# Reshaping an antibody Fv against a C. elegans SCP domain protein

The target is an SCP domain-containing protein from Caenorhabditis elegans: MHIYIVLLGLFFVSVEASYEVSETEKNDLLMRYNHLREDVAKALFISNMHELTFDRMLIDRVSIMSCHEYENYISEIPEDMELLQSKLQGVTLTIPVDGYGVVLNLYNAYPPQTKLGCIHSKCKGSFQCILGPEEKLSSSGFVEGMPASNCTASTGLMCKPSVTAKGTLFTIILSIIHFI

The starting Fv: VH: QVQLQQSDAELVKPGASVKISCKASGYDITLHSMHWAKQKPEQGLEWIGYINLLLGRLKYNEKFKGKATLTADKSSSTAYMQLNSLTSEDSAVYFCKRGPGDHWGQGTTLTVSS VL: DIQMTQSPASLSVSVGETVTITCRASENIGNGLAWYQQKQGKSPQLLVYAADKLADGVPSRFSGSGSGTQYSLKINSLQSEDFGSYYCQHQYNGPETFGGGTRLEIK

In silico complex, binder last:
Amino acid sequence: MHIYIVLLGLFFVSVEASYEVSETEKNDLLMRYNHLREDVAKALFISNMHELTFDRMLIDRVSIMSCHEYENYISEIPEDMELLQSKLQGVTLTIPVDGYGVVLNLYNAYPPQTKLGCIHSKCKGSFQCILGPEEKLSSSGFVEGMPASNCTASTGLMCKPSVTAKGTLFTIILSIIHFI
Amino acid sequence: QVQLQQSDAELVKPGASVKISCKASGYDITLHSMHWAKQKPEQGLEWIGYINLLLGRLKYNEKFKGKATLTADKSSSTAYMQLNSLTSEDSAVYFCKRGPGDHWGQGTTLTVSS
Amino acid sequence: DIQMTQSPASLSVSVGETVTITCRASENIGNGLAWYQQKQGKSPQLLVYAADKLADGVPSRFSGSGSGTQYSLKINSLQSEDFGSYYCQHQYNGPETFGGGTRLEIK
Repeated sequence: MHIYIVLLGLFFVSVEASYEVSETEKNDLLMRYNHLREDVAKALFISNMHELTFDRMLIDRVSIMSCHEYENYISEIPEDMELLQSKLQGVTLTIPVDGYGVVLNLYNAYPPQTKLGCIHSKCKGSFQCILGPEEKLSSSGFVEGMPASNCTASTGLMCKPSVTAKGTLFTIILSIIHFI
Repeated sequence: QVQLQQSDAELVKPGASVKISCKASGYDITLHSMHWAKQKPEQGLEWIGYINLLLGRLKYNEKFKGKATLTADKSSSTAYMQLNSLTSEDSAVYFCKRGPGDHWGQGTTLTVSS
Repeated sequence: DIQMTQSPASLSVSVGETVTITCRASENIGNGLAWYQQKQGKSPQLLVYAADKLADGVPSRFSGSGSGTQYSLKINSLQSEDFGSYYCQHQYNGPETFGGGTRLEIK
């Protein structure tokens, strides 16, 4: 169900419409993020890199962040992974990732992520994007091996996201309960 | 160009130790795991273990625990395998390989002779 | 540890023939399987990774297939340079064991 149709004239519709990315923009952003992630998997031999799909909950989440909150959220790297982040930047000198418009960092390349949420930027730049469902990075999230060799399902060099019907239904039910 | 250059052949006595080197060029050795394999004459390949400095991982085939010790030095771009308490059963060609096997060293022949 | 059972142990075939080499894993390894070619006195060279993907520079007459526990390497229209030994290796979790090898002789 599309909330903005039912709630025309509510704050949701006004705010979301101003910053909402188009379907063409969603496809372009997914292509850019997934190209980056595929290239990282090839360059570092990461076997569990997942393809991203757009997620409405992440769009809603990024929509309510202040610029300060957003900057902190996407730049927070655990102290024990700062060296890994630095080394990842060095990889761009041997296999450049220059045409995607997506920053090469551990946040954007974290293999277990399966979801992407973006809006037109309220801050500096063109877009504000966050990944999910994982909230924290861990070195254990990088599994070595030939690309796509540690997946439950795969296409090309990346794992396909797994969606459990039970988990999806549970989320919907909780959302309905909260309305009441 | 990625290249893995291994140390020269070794002829050693039983009971000794040897340290085989694998010098990497054309990439940062810390970014990929380095694996080692053993091959006796006219026999198959046997996986020994790997070291990955980036992810801080070190793993051995149980058969080689206590026999082999894997290290790497990023300043010299060199991985090492030390083999201890050598016997004639350790006579073989030893290979290093990068990650899942896209590049291999040329092999180091070890001969353990009384 | 995951055991890799490779067959046949050896083959004697003519140039231009098609061969299939098989590898069976004792557990499900997904697509975490590689194939190597090793010529006498040389290092192994990667042919196939992720079960069915050709490594760079490998001729299209080579193909890999399989999933779960059963895998195959197929060589169409054998050439004289294809003789040598072939090995599978799983690259799934744990020790990355090799198959026993297949020696391909061309007559």

The site combines a long, mostly loop stretch from Ser139 to Leu157 with a patch at Ala43, Leu44 and Phe45 and a helix carrying Leu84 and Lys87. Binder residues take H: or L: for heavy or light chain, and target residues have no prefix. Numbering is sequential along each chain, not an antibody scheme. All structures and binding outcomes here are computed, with no measurements behind them.

## The Lys87 helix and the far end of the long loop

Step 1 is H:L54M+L:G32N. H:Leu54 in CDR-H2 rests against Leu84 and Lys87, while L:Gly32 in CDR-L1 only grazes Ser149. Bottom line on this pair: poorer predicted binding, so the starting Fv stays. The variant has no reliable pose to inspect. Asparagine may crowd the loop, or methionine may fit the helix less well, but the two effects can't be separated.

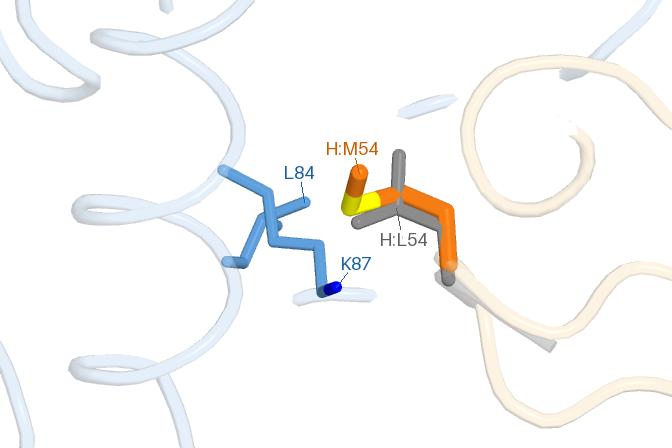
H:L54M laid onto the earlier pose beside Leu84 and Lys87, with the old side chain gray, the new one orange and target residues blue. Here and below, any dashes link polar atoms that lie close in one sampled model; the text follows the consensus of the predictions, so the two can differ.

Step 2 is H:P100G+L:N31L+L:K53Y. H:Pro100 in CDR-H3 lies against Phe45 and Met146, and L:Asn31 in CDR-L1 hydrogen-bonds to the backbone of Ala148 and Ser149. L:Lys53 in CDR-L2 contacts Gly156 and Leu157, bonding to the Gly156 backbone. For this variant, we'd expect stronger binding than the start's, and it becomes the working design.

L:Leu31 lies along Cys151 through Ser154 and makes a main-chain hydrogen bond with Cys151. L:Tyr53 keeps the lysine's contacts, H:Gly100 hardly reaches the proline's partners, and L:Ala50 now meets Ala148. The leucine's broad packing is a plausible source of the gain, though no swap is isolated.

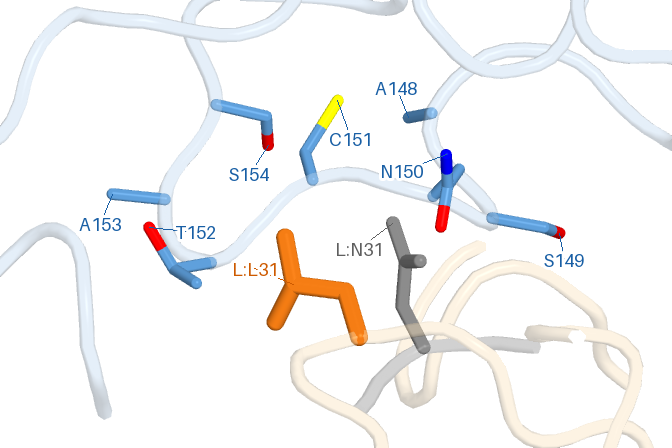
L:N31L beside the target stretch from Ala148 to Ser154.

Step 3 is L:G30K, at a CDR-L1 glycine that just brushes Cys151 and Thr152. The predicted affinity roughly equals the working design's, so glycine stays. The lysine hydrogen-bonds to Asn150 and leans on it and Cys151, while H:Arg98 loses contact with Phe45. A bond made by a flexible side chain in competition with water may be worth little.

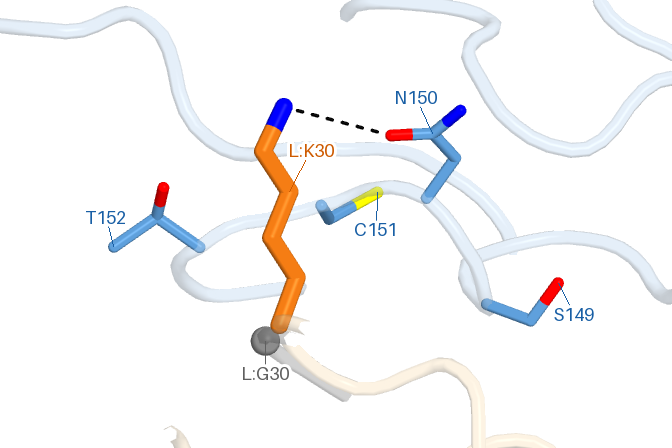
L:G30K with Ser149, Asn150, Cys151 and Thr152.

## Around Phe45, Met146 and Cys151

Step 4 is H:D102M, replacing a CDR-H3 aspartate that sits against Phe45. Our model estimates that binding is essentially unchanged, and the swap is dropped. Methionine might seem a natural partner for an aromatic ring, but it finds no lasting contact, so it probably buries nothing useful. H:Leu31 also lets go of Leu44, and H:Arg98 of Phe45.

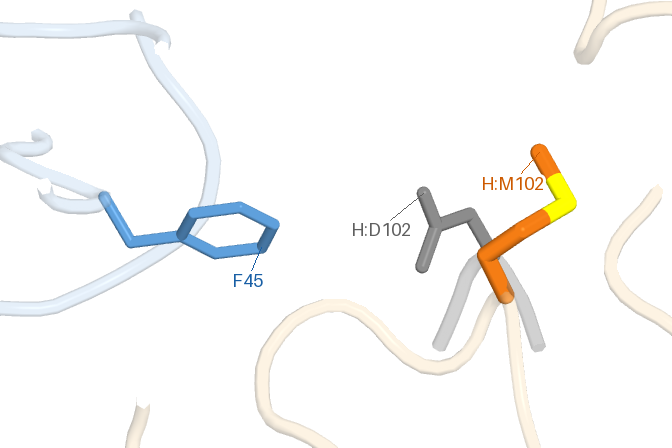
H:D102M with Phe45.

Step 5 is H:G99N, at a CDR-H3 glycine in marginal contact with Phe45 and Met146. Bottom line: predicted binding is about the same, and glycine stays. Asparagine settles against Phe45 as H:Arg98 leaves it, which looks like an even trade.

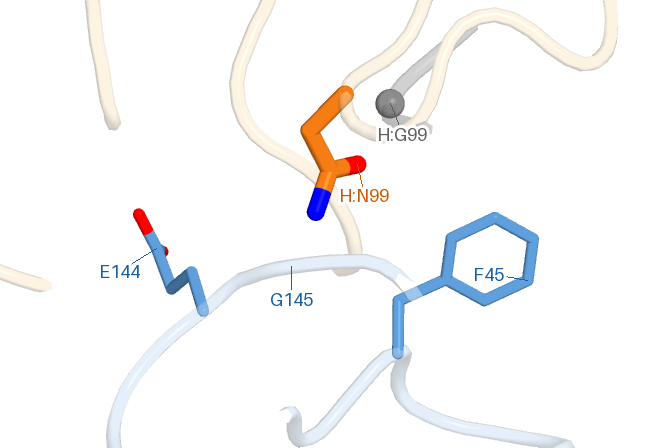
H:G99N with Phe45, Glu144 and Gly145.

Step 6 is L:L31I, at the leucine that covers Cys151 through Ser154 and bonds to the Cys151 backbone. We'd expect this variant to bind far more weakly than the working design, so leucine stays. No dependable pose emerges. Since the two residues are isomers, shape is the likely cause: isoleucine branches next to the backbone, where it could disturb both the packing and the hydrogen bond.

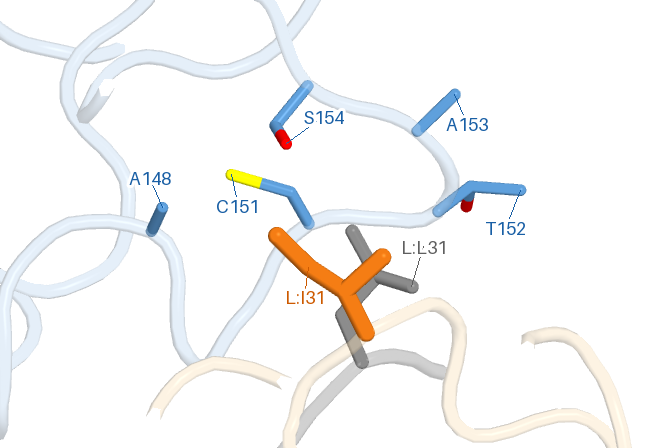
L:L31I with Ala148 and Cys151 through Ser154.

Step 7 is H:G100W+L:Y49L. H:Gly100 skims Phe45 and Met146, and the framework residue L:Tyr49 presses on Met146 and Leu157. The modelled affinity trails the working design's by a wide margin, and neither swap is kept. The pose is uncertain. Tryptophan may be too bulky where proline and glycine both fit, or Met146 may need the tyrosine ring.

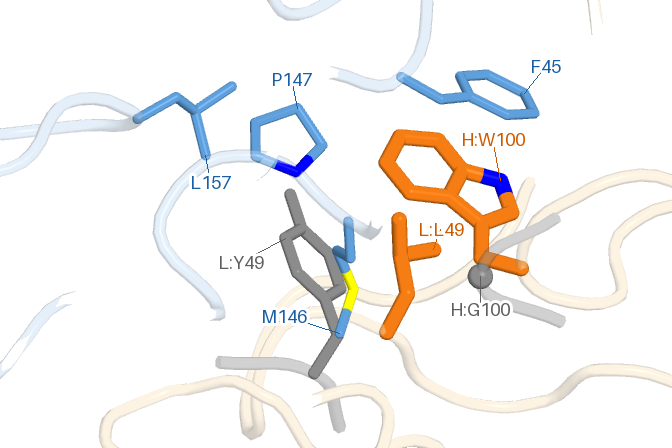
H:G100W+L:Y49L with Phe45, Met146, Pro147 and Leu157.

Step 8, H:G99A, returns to the glycine at the fringe of Phe45 and Met146. Our model estimates no real change in binding, so the working design stands. Alanine touches Glu144, and H:Ser33 gains hydrogen bonds to that glutamate. Meanwhile H:His32 loses its bond to Ala43, H:Asn52 its packing against Glu144, and H:Arg98 its contact with Phe45. As with asparagine here, gains and losses seem to cancel.

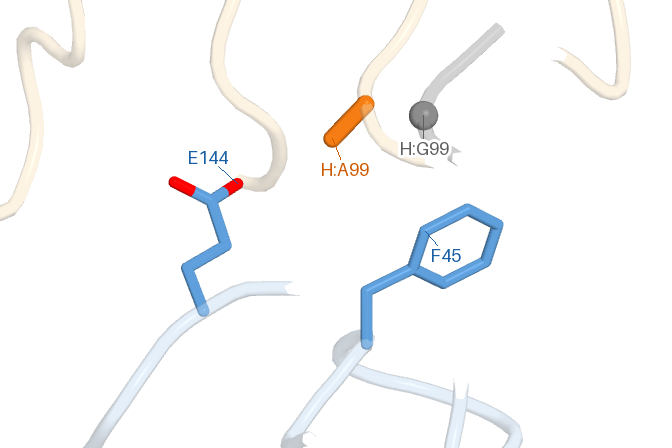
H:G99A with Phe45 and Glu144.

## Glu144 and the middle of the loop

Step 9 is H:R57H. This CDR-H2 arginine bonds to the backbone of Ser139 and Phe142 and forms a salt bridge with Glu144. Bottom line: predicted binding is largely unaffected, and arginine stays. Histidine keeps the Ser139 bond and both touches and hydrogen-bonds to Glu144, suggesting that a polar donor can stand in for the salt bridge.

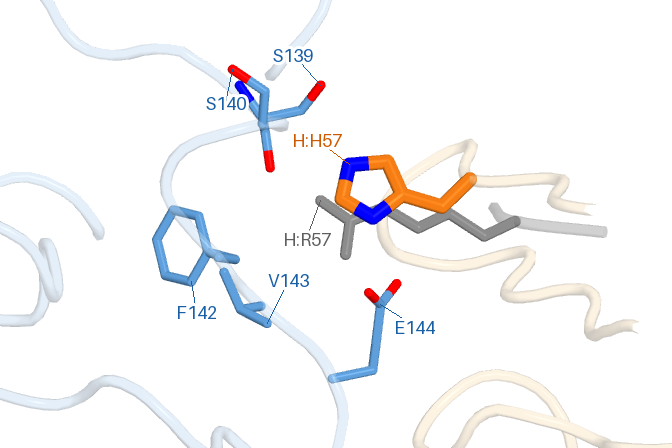
H:R57H with Ser139, Phe142, Glu144 and their neighbours.

Step 10 is H:L31I+L:E96R. H:Leu31 in CDR-H1 contacts Leu44, while L:Glu96 in CDR-L3 has no consistent target partner. The computed affinity exceeds the working design's, and both swaps are carried forward.

H:Ile31 rests on Lys87, and L:Arg96 bonds to the Glu144 backbone. Glu144 gains bonds from H:His32 and H:Ser33 but loses H:Asn52, and H:His32 releases Ala43. Turning a negative charge positive near Glu144 makes electrostatic sense, though the isoleucine could also contribute.

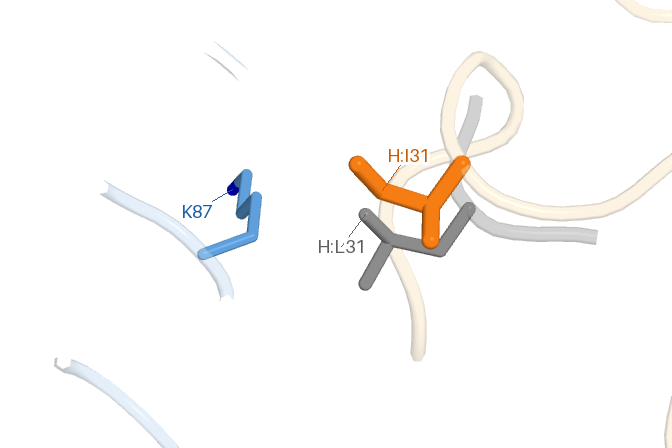
H:L31I beside Lys87, with the old binder laid onto the new pose.

Step 11 is L:Q91D, at a CDR-L3 glutamine that scarcely reaches Met146 and Ser149. We'd expect stronger binding than the working design's, so this swap is kept too. Aspartate tucks against Gly145 and Ser149 and bonds to the Met146 backbone, probably because its short side chain places an acceptor well for the backbone NH. H:Tyr50 engages Glu144 in place of H:His32 and H:Ser33, and H:His32 returns to Ala43.

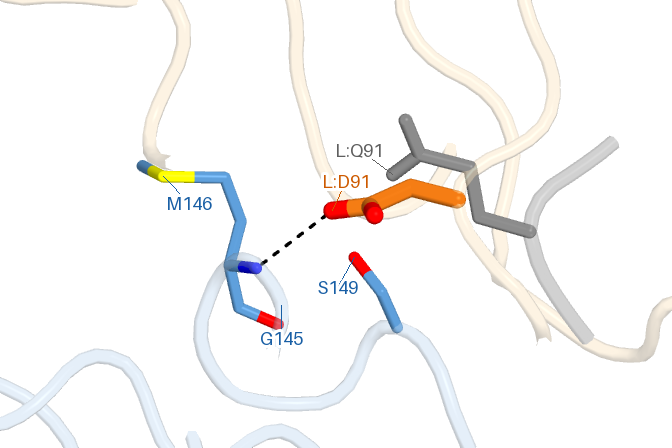
L:Q91D with Gly145, Met146 and Ser149.

## CDR-H2 and the light-chain loop contacts

Step 12 is H:L54Q+H:D102E. H:Leu54 now sits against Leu44 and Lys87, and H:Asp102 only grazes Phe45. Our model estimates sharply diminished binding, and both swaps are dropped.

The pose shifts, with H:Gln54 on Leu83 and H:Glu102 lacking a stable partner. H:His32 and H:Ser33 again replace H:Tyr50 at Glu144, and the Ala43 bond goes. Since H:102 tolerates methionine, losing the hydrophobic leucine is the likelier cause, but neither swap is tried alone.

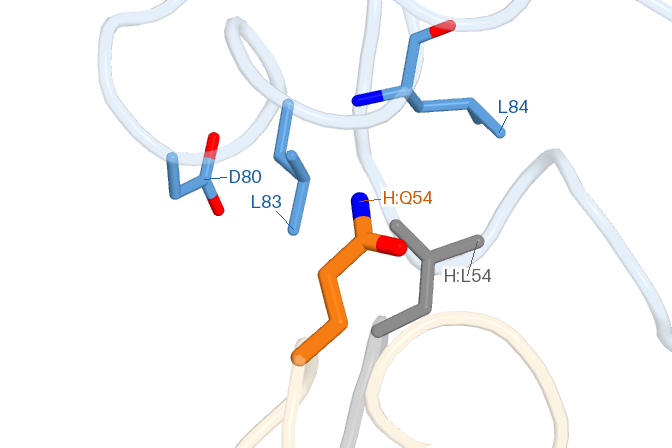
H:L54Q with Asp80, Leu83 and Leu84, the old binder laid onto the new pose.

Step 13 is L:D91Y+L:Y92N+L:R96T, all in CDR-L3. L:Asp91 and L:Arg96 bond to the backbone at Met146 and Glu144 respectively, while L:Tyr92 holds Asn150 through packing and a backbone hydrogen bond. Bottom line: much poorer predicted binding, so none is kept. There is no trustworthy pose. Plausibly tyrosine overfills the aspartate's spot and threonine lacks arginine's reach, though losing the ring at L:92 may matter too.

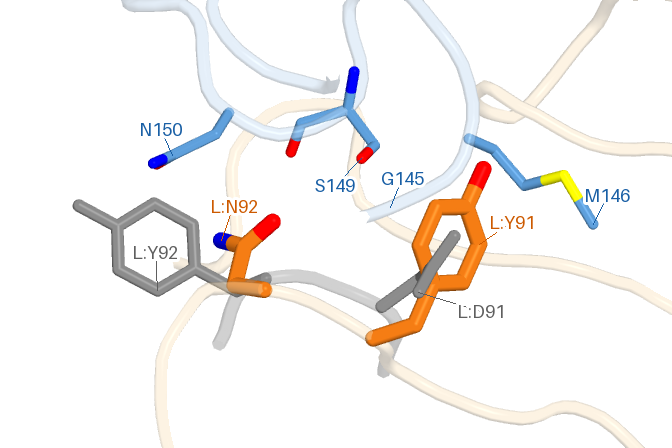
L:D91Y+L:Y92N with Gly145, Met146, Ser149 and Asn150.

Step 14 is H:Y50R+L:L31Y. H:Tyr50 in CDR-H2 touches and hydrogen-bonds to Glu144, and L:Leu31 lines Cys151 through Ser154. We'd expect far weaker binding than the working design's, and the pair is dropped. The variant can't be placed with confidence, so contacts offer no explanation. L:31 is already sensitive to shape, which makes the bulky tyrosine a suspect, but arginine may also fit badly despite its complementary charge.

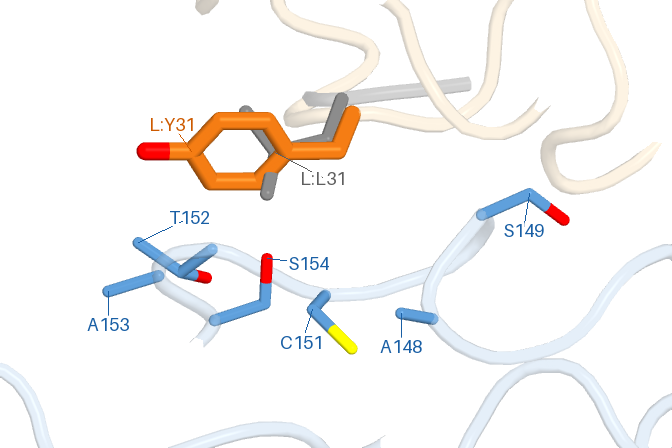
L:L31Y with Ala148, Ser149 and Cys151 through Ser154.

## The whole interface

The best design carries H:L31I+H:P100G+L:N31L+L:K53Y+L:Q91D+L:E96R, from steps 2, 10 and 11. It is predicted to bind far better than the start, with a confidently modelled interface.

Its sequence: VH: QVQLQQSDAELVKPGASVKISCKASGYDITIHSMHWAKQKPEQGLEWIGYINLLLGRLKYNEKFKGKATLTADKSSSTAYMQLNSLTSEDSAVYFCKRGGGDHWGQGTTLTVSS VL: DIQMTQSPASLSVSVGETVTITCRASENIGLGLAWYQQKQGKSPQLLVYAADYLADGVPSRFSGSGSGTQYSLKINSLQSEDFGSYYCQHDYNGPRTFGGGTRLEIK

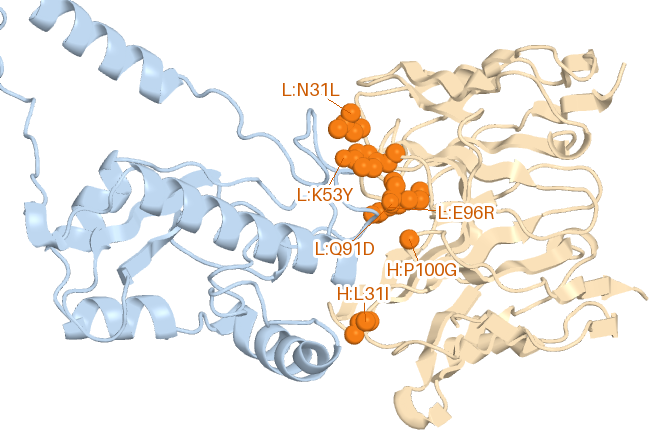
The final complex, with the target pale blue, the binder pale orange and side chains that differ from the start as orange spheres.

The predictions favor a binder that follows the target's long loop and hydrogen-bonds to its backbone. The clearest preferences, each backed by a single swap, are leucine at L:31 along Cys151 through Ser154 and a short acceptor, aspartate, at L:91 by Met146. Arginine at L:96, tyrosine at L:53, isoleucine at H:31 and glycine at H:100 are favored only as parts of combinations.

Around Glu144, the modelled interface uses hydrogen-bond donors: L:Arg96, H:Tyr50 and either arginine or histidine at H:57. Hydrophobic and aromatic packing also looks worth preserving, with H:Leu54 on Leu44 and Lys87, L:Tyr49 on Met146 and L:Tyr92 on Asn150.

The swaps tried at L:30, H:99 and H:102 bring no predicted gain. The predictions argue firmly against isoleucine at L:31 and, less certainly because the swaps come in groups, against large aromatics at L:31, L:91 or H:100 and against replacing H:Leu54.